Student: The target is the polyhydroxyalkanoate synthesis regulator phasin from Bacillota: MKDLLRKGLSFGLGLAVVSREQIEKFVDEMVKKGEVTSSESKDLIQDLMDKGEAQRREMNSFIHSQLEKMLKELNVSTKDDIERLEKRISDLETIVKNTENR

The starting design is a 93-residue minibinder: SQDADNDIRAYLLMLKIADAVNKAILEIAFLKPGSPEFKKKVREAMALVARSIRTVERVLREVRLSPEMRRKARSFVQGLKDIYEALIRDYNA

Computed backbone of the complex, before any changes:
């Protein structure tokens, strides 16, 4: 179990899909299972929050760059292609917003 | 272009997989190790992770991705494989 919790948390942070609440749940389970002391848990949560934010910024920057490339190419696209691109941009903005920590 | 569209699609796929896998792991964490419910959830998570690995590996073989997204997808697959190995250990424990 403790190895699974560590790998799950690292995996979620790698794509910035882990919220503060989820980080807290993972760390709380690690404390209950003896992997982390309760005195260490607050600092660990903050460290993981900082890492998740850094990963989120890096991925968002990359995806924004790809969106800019697609938008610049709209000059040669049909109306239908433009509509499809606009929908994808909207979907991505929703995903980015939903991955923001609360 | 085509690489940019493919990169965005691959990213969305990986986000969906990561969300499902993380939820499955947390559900397992709330169960008593070795219980019938625990073993059932571990088997379900193993099936999810195995399907997810196959899906992303197919994308890596069949879809042109930017070099950066290919690196991210390969790392993502390795993360899934590491989780699968951890699930096997918990199932047999």
């Amino acid at each position: 179990m403790k190895d699974l919790l560590r790998k799950g948390l690292s995996f979620g942070l790698g794509l910035a899909v882990v919220s503060r609440e989820q980080i807290e749940k993972f760390v709380d389970e690690m404390v209950k299972k003896g992997e982390v002391t309760s005195s260490e848990s607050k600092d660990l949560i903050q460290d993981l929050m900082d890492k998740g934010e850094a990963q989120r910024r890096e991925m968002n920057s990359f995806i924004h760059s790809q969106l800019e490339k697609m938008l610049k190419e709209l000059n040669v696209s049909t109306k239908d292609d433009i509509e499809r691109l606009e929908k994808r941009i909207s979907d991505l903005e929703t995903i980015v917003k939903n991955t923001e920590n609360r | 272009s085509q690489d940019a569209d493919n990169d965005i699609r691959a990213y969305l796929l990986m986000l969906k997989i990561a969300d499902a896998v993380n939820k499955a792991i947390l559900e397992i964490a709330f169960l008593k190790p070795g219980s019938p419910e625990f073993k059932k959830k571990v088997r379900e998570a193993m099936a999810l992770v195995a399907r997810s690995i196959r899906t992303v590996e197919r994308v890596l073989r069949e879809v042109r991705l930017s070099p950066e997204m290919r690196r991210k997808a390969r790392s993502f697959v390795q993360g899934l494989k590491d989780i699968y190995e951890a699930l096997i250990r918990d199932y047999n424990a």

How does it sit?

Tutor: All structures and outcomes here are computed predictions, not measurements. The binder uses mainly helices 1 and 3. Its Ile8 and Tyr11 lie along the target helix bearing Met59 to Met70. Its Ala18, Val21, Phe76, Leu80 and Ile83 surround target Phe11, while its Ile25, Ala86 and Leu87 meet target Leu4.

Student: In binder helix 3, Ile83 touches target Lys7 and Phe11, and Arg89 forms a salt bridge with target Asp3. Could glutamate in place of Ile83 and valine in place of Arg89 boost binding?

Tutor: No, predicted binding falls, and no reliable pose emerges. Charge beside an aromatic ring and removal of the bridging arginine could both contribute.

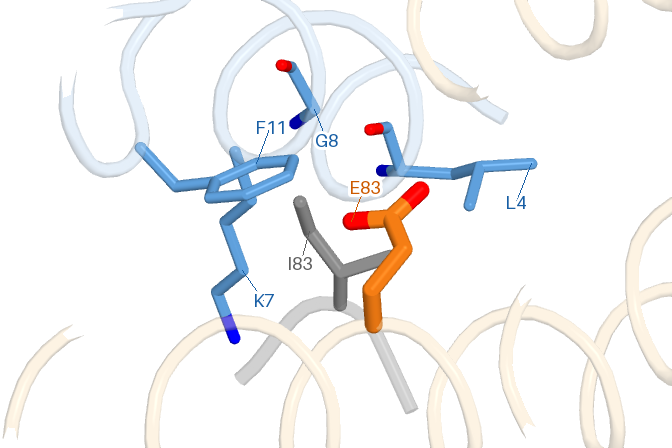
Glutamate in place of Ile83 near target Lys7 and Phe11, with the old side chain gray, the new orange and target residues blue. Only one of the repeated predictions is pictured each time, with dashes for its possible hydrogen bonds; the text counts only contacts that most of the models share.

Student: Leu26, in helix 1, rests against target Phe26. Is phenylalanine in its place likely to gain or lose affinity?

Tutor: It is predicted to lose affinity. The binder's placement becomes uncertain; perhaps the larger, rigid ring fits less easily than leucine.

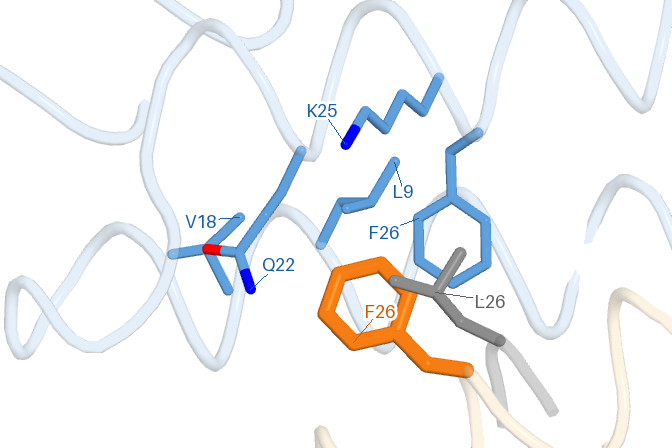
Phenylalanine in place of Leu26, near target Gln22, Lys25 and Phe26.

Student: Binder Leu15 touches target Leu15 and Val17, and Glu68 touches target Phe62. Could glutamine in place of Leu15 and arginine in place of Glu68 weaken the interaction?

Tutor: Unlikely; they are expected to strengthen it, and this becomes the parent sequence, on which variants are built. Gln15 keeps both contacts and hydrogen-bonds to the target's Leu15 backbone, while Arg68 adds a salt bridge to target Glu58. Either polar pairing could explain the gain.

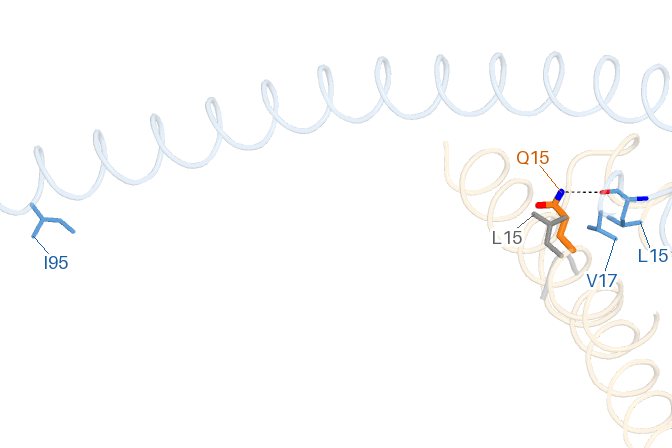
Glutamine in place of binder Leu15, near target Leu15 and Val17.

Student: Gln15 and Lys72 now bond to the target backbone at Leu15 and Gly14, respectively. Briefly, what about isoleucine in place of Gln15 and arginine in place of Lys72?

Tutor: They greatly impair predicted binding. Arg72 keeps its hydrogen bond, but Ile15 retains only the packing. The missing amide is a plausible cause, though neither mutation is isolated.

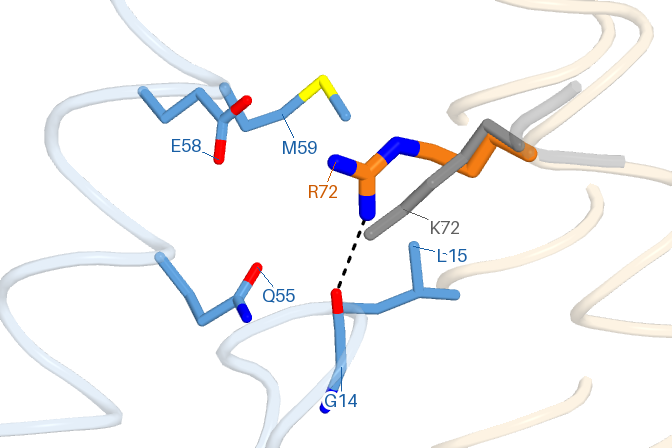
Arginine in place of Lys72, near target Gly14 and Met59.

Student: Ala4 touches target Gln66 and Met70, Arg68 pairs with target Glu58, and Asp82 meets target Lys7. Could aspartate in place of Ala4, with glutamate in place of both Arg68 and Asp82, boost binding?

Tutor: No, modelled binding drops sharply. Asp4 hydrogen-bonds to target Gln66 and Glu82 stays against target Lys7, but Glu68 loses the salt bridge and Lys72 its backbone bond. Reversing the charge near target Glu58 may be costly.

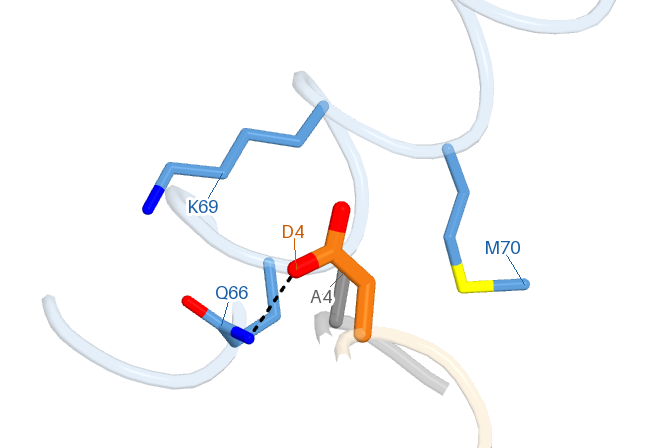
Aspartate in place of Ala4, near target Gln66, Lys69 and Met70.

Student: Asn22 touches target Phe26, and Ile83 still meets target Lys7 and Phe11. Would histidine in place of Asn22 and arginine in place of Ile83 gain or lose affinity?

Tutor: A large loss is predicted, without a dependable pose. Both charged replacements of Ile83 accompany losses, which suggests a hydrophobic requirement, although each comes with another mutation.

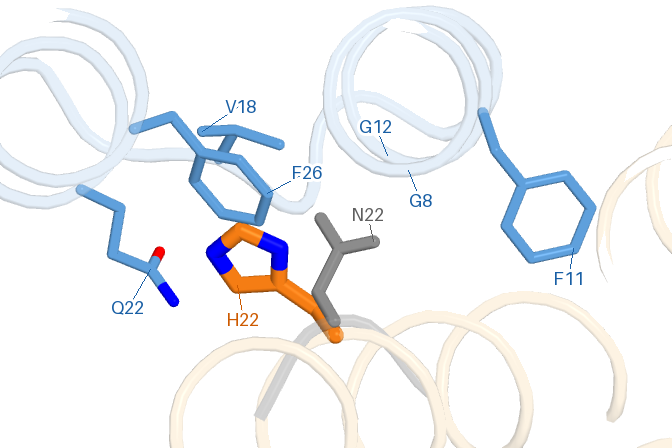
Histidine in place of Asn22, overlaid on the earlier pose near target Phe11 and Phe26.

Student: Could valine in place of Asn22, that neighbor of target Phe26, weaken the interaction?

Tutor: Unlikely; predicted binding strengthens, making this the parent sequence. Val22 only grazes target Gly8, Gly12, Val17 and Val18, while binder Ala18 and Asp19 gain contact with target Val17. A small nonpolar side chain probably suits these surroundings better than an amide.

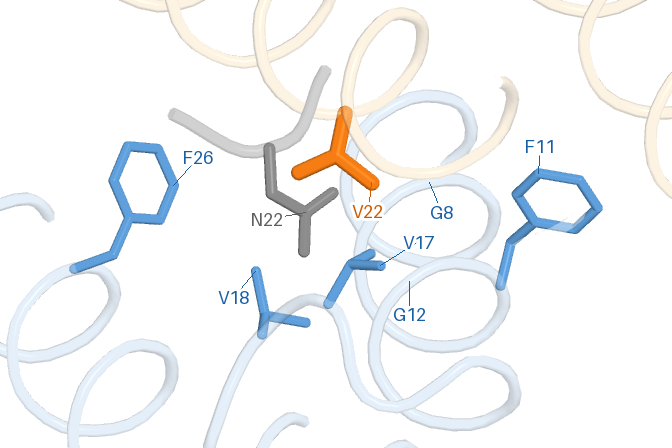
Valine in place of Asn22, near target Gly8, Gly12, Val17 and Val18.

Student: Ser1 makes a backbone hydrogen bond with target Glu73, Phe30 touches target Phe26, and Lys72 now pairs with target Glu58. What do alanine in place of Ser1, tyrosine in place of Phe30 and valine in place of Lys72 do?

Tutor: They severely impair computed binding. Tyr30 gains a hydrogen bond to target Glu29, but Ala1 loses its bond and Val72 touches only target Met59. The lost polar links may outweigh the new one.

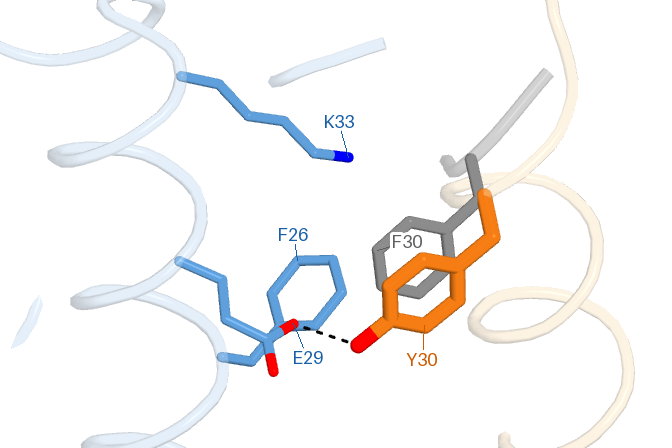
Tyrosine in place of Phe30, near target Phe26, Glu29 and Lys33.

Student: Ala86 touches target Leu4, and Asp90 bonds to the target's Met1 backbone. Could tyrosine in place of Ala86 and methionine in place of Asp90 improve binding?

Tutor: No, it is expected to weaken. Both side chains reach more target residues, but that backbone bond and Arg89's salt bridge disappear. Extra packing apparently fails to compensate.

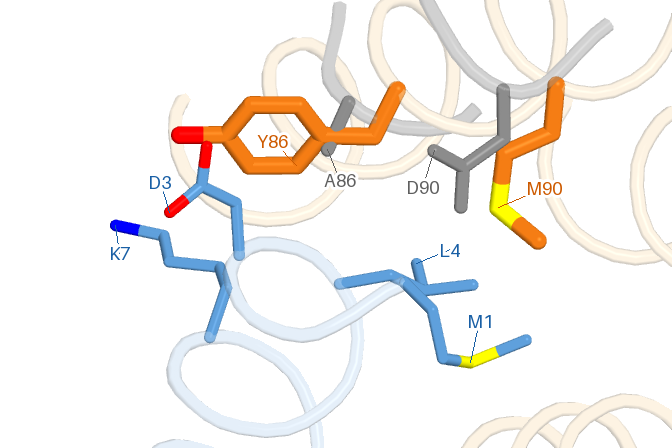
Tyrosine in place of Ala86 and methionine in place of Asp90, near target Met1, Asp3, Leu4 and Lys7.

Student: Gln15 holds its backbone bond and, like Asp19, touches target Val17. Is affinity likely to rise or fall with phenylalanine in place of Gln15 and methionine in place of Asp19?

Tutor: Predicted affinity falls steeply. No trustworthy pose shows why, but phenylalanine's side chain cannot supply glutamine's hydrogen bond, which may matter.

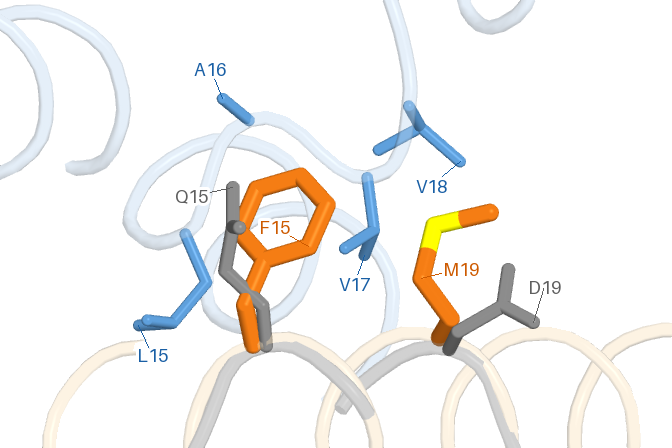
Phenylalanine in place of Gln15 and methionine in place of Asp19, overlaid on the earlier pose near target Leu15 and Val17.

Student: Asp7 bonds to target Gln66, Ile25 touches target Leu4 and Leu5, and Leu80 meets target Phe11. Could valine in place of Asp7, phenylalanine in place of Ile25 and lysine in place of Leu80 weaken binding?

Tutor: Yes, the predicted loss is large and the pose unresolved. A missing hydrogen bond, crowding, or charge against target Phe11 could each be responsible.

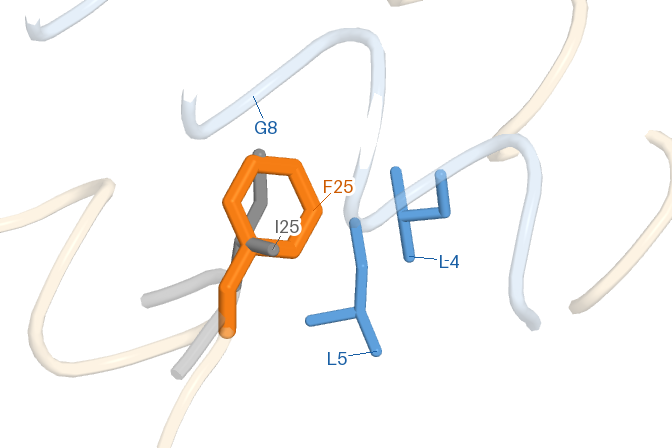
Phenylalanine in place of Ile25, overlaid on the earlier pose near target Leu4, Leu5 and Gly8.

Student: Met14 brushes target Leu15 and Met59, Asp19 touches target Val17, and Arg68 lies against target Phe62. What about glutamine in place of Met14, leucine in place of Asp19 and alanine in place of Arg68?

Tutor: They greatly impair modelled binding. Alanine may be too short to reach target Phe62, but without a credible pose the cause stays open.

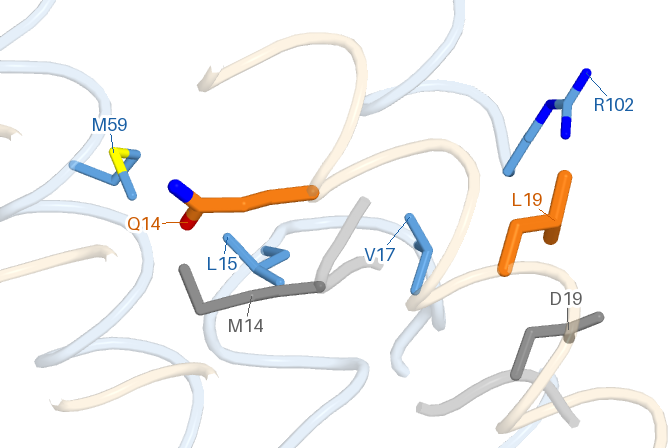
Leucine in place of Asp19 and glutamine in place of Met14, near target Leu15, Val17 and Met59.

Student: Ala18 and Phe76 both touch target Phe11 and Leu15, and Asp82 meets target Lys7. Could methionine in place of both Ala18 and Phe76, with tryptophan in place of Asp82, boost binding?

Tutor: No, it is predicted to be far weaker. Met18 keeps alanine's partners, Met76 loses target Phe11, and Trp82 reaches that ring. Added bulk at positions 18 and 82 may disturb the fit.

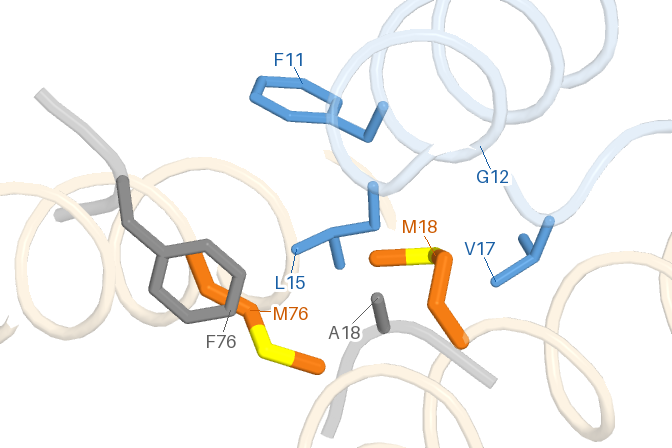
Methionine in place of Ala18 and Phe76, near target Phe11, Leu15 and Val17.

Student: Would tyrosine in place of Arg68, beside target Phe62, and valine in place of Phe76, beside target Phe11 and Leu15, gain or lose affinity?

Tutor: Likely neither; predicted affinity holds, and the parent sequence stays. Tyr68 hydrogen-bonds to target Glu58, while Val76 keeps only target Phe11. The changes may offset each other or both matter little.

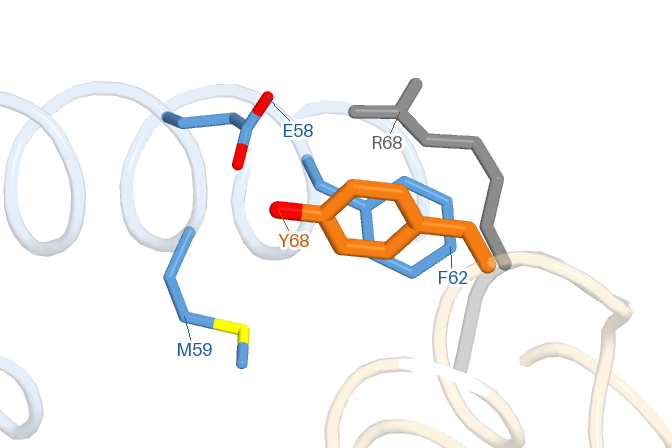
Tyrosine in place of Arg68, near target Glu58, Met59 and Phe62.

Student: Phe76 has those same partners, Asp82 meets target Lys7, and Asp90 bonds to target Met1. Could threonine in place of Phe76, with glutamate in place of both aspartates, weaken binding?

Tutor: Yes, it is expected to weaken. Thr76 touches only target Phe11, and the glutamates preserve the aspartates' contacts. Lys72 trades its salt bridge for a bond to the target's Gly14 backbone, but the contacts give no clear cause.

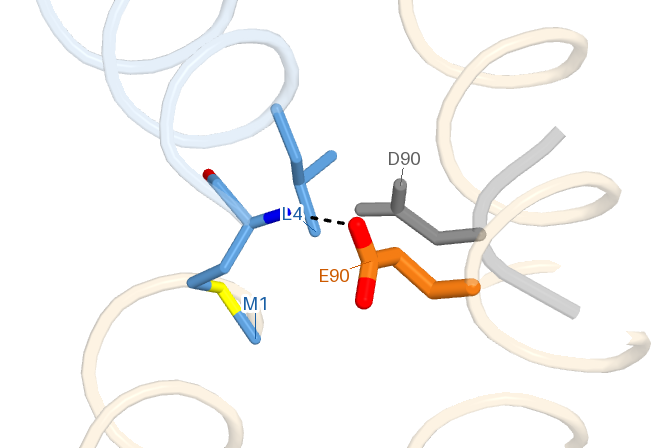
Glutamate in place of Asp90, near target Met1 and Leu4.

Student: Asp5 touches target Met70, Arg68 target Phe62, and Phe76 target Phe11 and Leu15. Briefly, what about methionine in place of Asp5, lysine in place of Arg68 and threonine in place of Phe76?

Tutor: They improve predicted binding, giving a new parent sequence. Met5 and Lys68 keep those partners and Thr76 keeps target Phe11, while binder Ile8, Met14 and Val21 gain contacts. Methionine may suit nonpolar target Met70 better than aspartate does, but no single mutation can be credited.

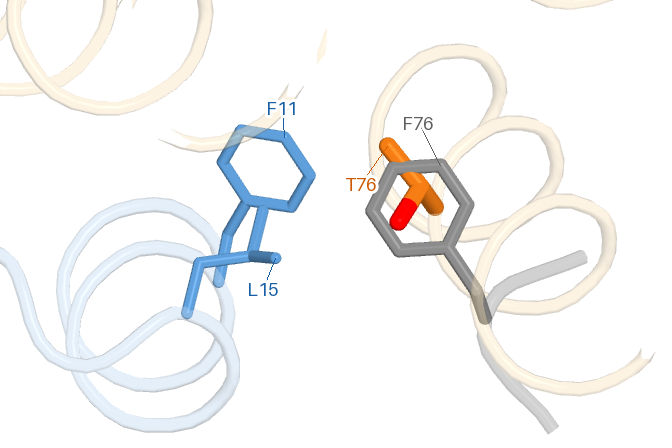
Threonine in place of Phe76, near target Phe11 and Leu15.

Student: Could valine in place of Thr76, which touches target Phe11, boost binding?

Tutor: No, computed binding falls sharply. Val76 adds target Leu15, while Ala4, Ile8 and Val21 each lose a contact. A shift in seating is possible, but valine is tolerated in the Tyr68 variant, so the effect seems to depend on context.

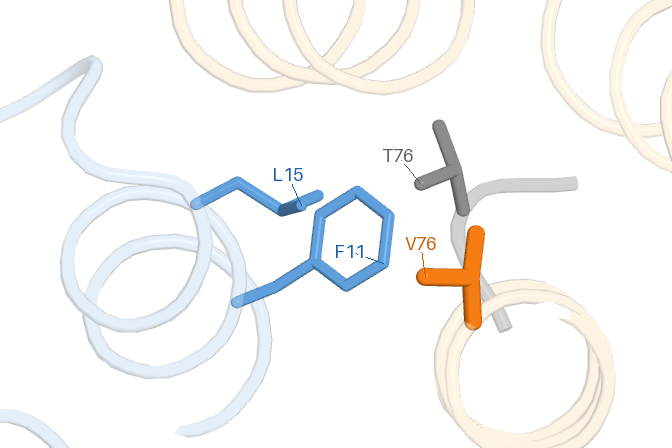
Valine in place of Thr76, near target Phe11 and Leu15.

Student: Arg89 pairs with target Asp3 but lies near the positive target Lys7. Would lysine in place of Arg89 gain or lose affinity?

Tutor: Probably neither; modelled affinity holds, and the parent sequence keeps arginine. Lys89 scarcely reaches target Asp3, so lost attraction and relieved repulsion may cancel.

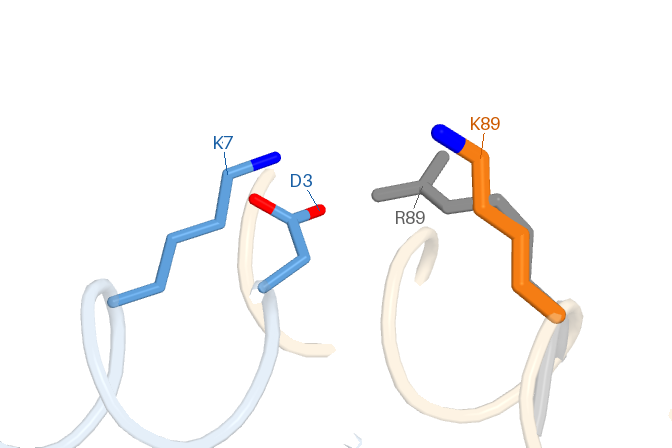
Lysine in place of Arg89, near target Asp3 and Lys7.

Student: Gln15 still bonds to the target's Leu15 backbone and touches target Val17. Could tryptophan in place of Gln15 weaken the interaction?

Tutor: Yes, the predicted weakening is large. Trp15 keeps the Val17 contact but loses the hydrogen bond. This lone mutation supports that bond's importance, though bulk may also hurt.

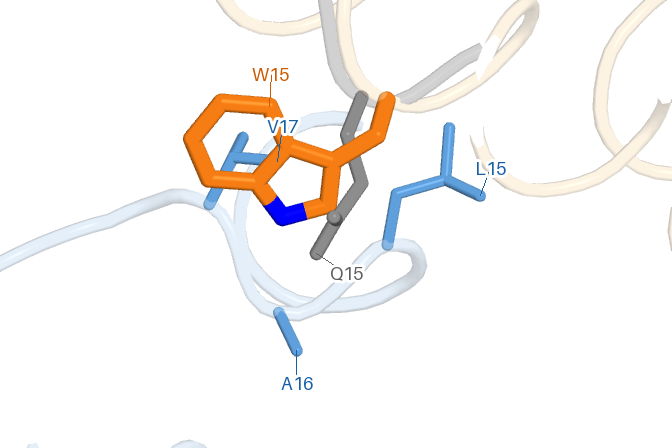
Tryptophan in place of Gln15, near target Leu15, Ala16 and Val17.

Student: Which design ranks best overall?

Tutor: The one carrying Met5, Gln15, Val22, Lys68 and Thr76, which has a confidently modelled interface and far better predicted binding than the start: SQDAMNDIRAYLLMQKIADAVVKAILEIAFLKPGSPEFKKKVREAMALVARSIRTVERVLREVRLSPKMRRKARSTVQGLKDIYEALIRDYNA

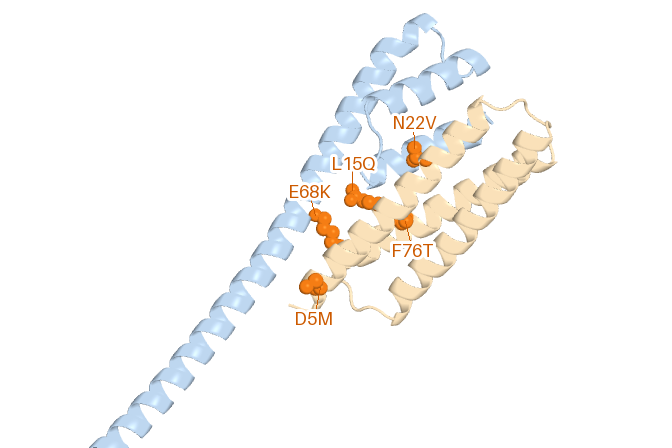
The final complex, with the target pale blue, the binder pale orange and side chains that differ from the start as orange spheres.

Student: What does this target want from a binder?

Tutor: The predictions favor a largely nonpolar face with well-placed polar links. Binder Ala18, Val21, Leu80 and Ile83 enclose target Phe11, joined by threonine rather than valine at 76 in this background. Val22 and Leu26 meet target Phe26, Ile25 meets target Leu4, and Met5 meets target Met70. They favor glutamine at 15 for its bond to the target backbone and, less certainly, long positive side chains at 68 and 72 and aspartate at 90. They disfavor hydrophobic replacements for Gln15 and phenylalanine at 26, and combined mutations also caution against charge at 80 or 83 and extra bulk around target Phe11.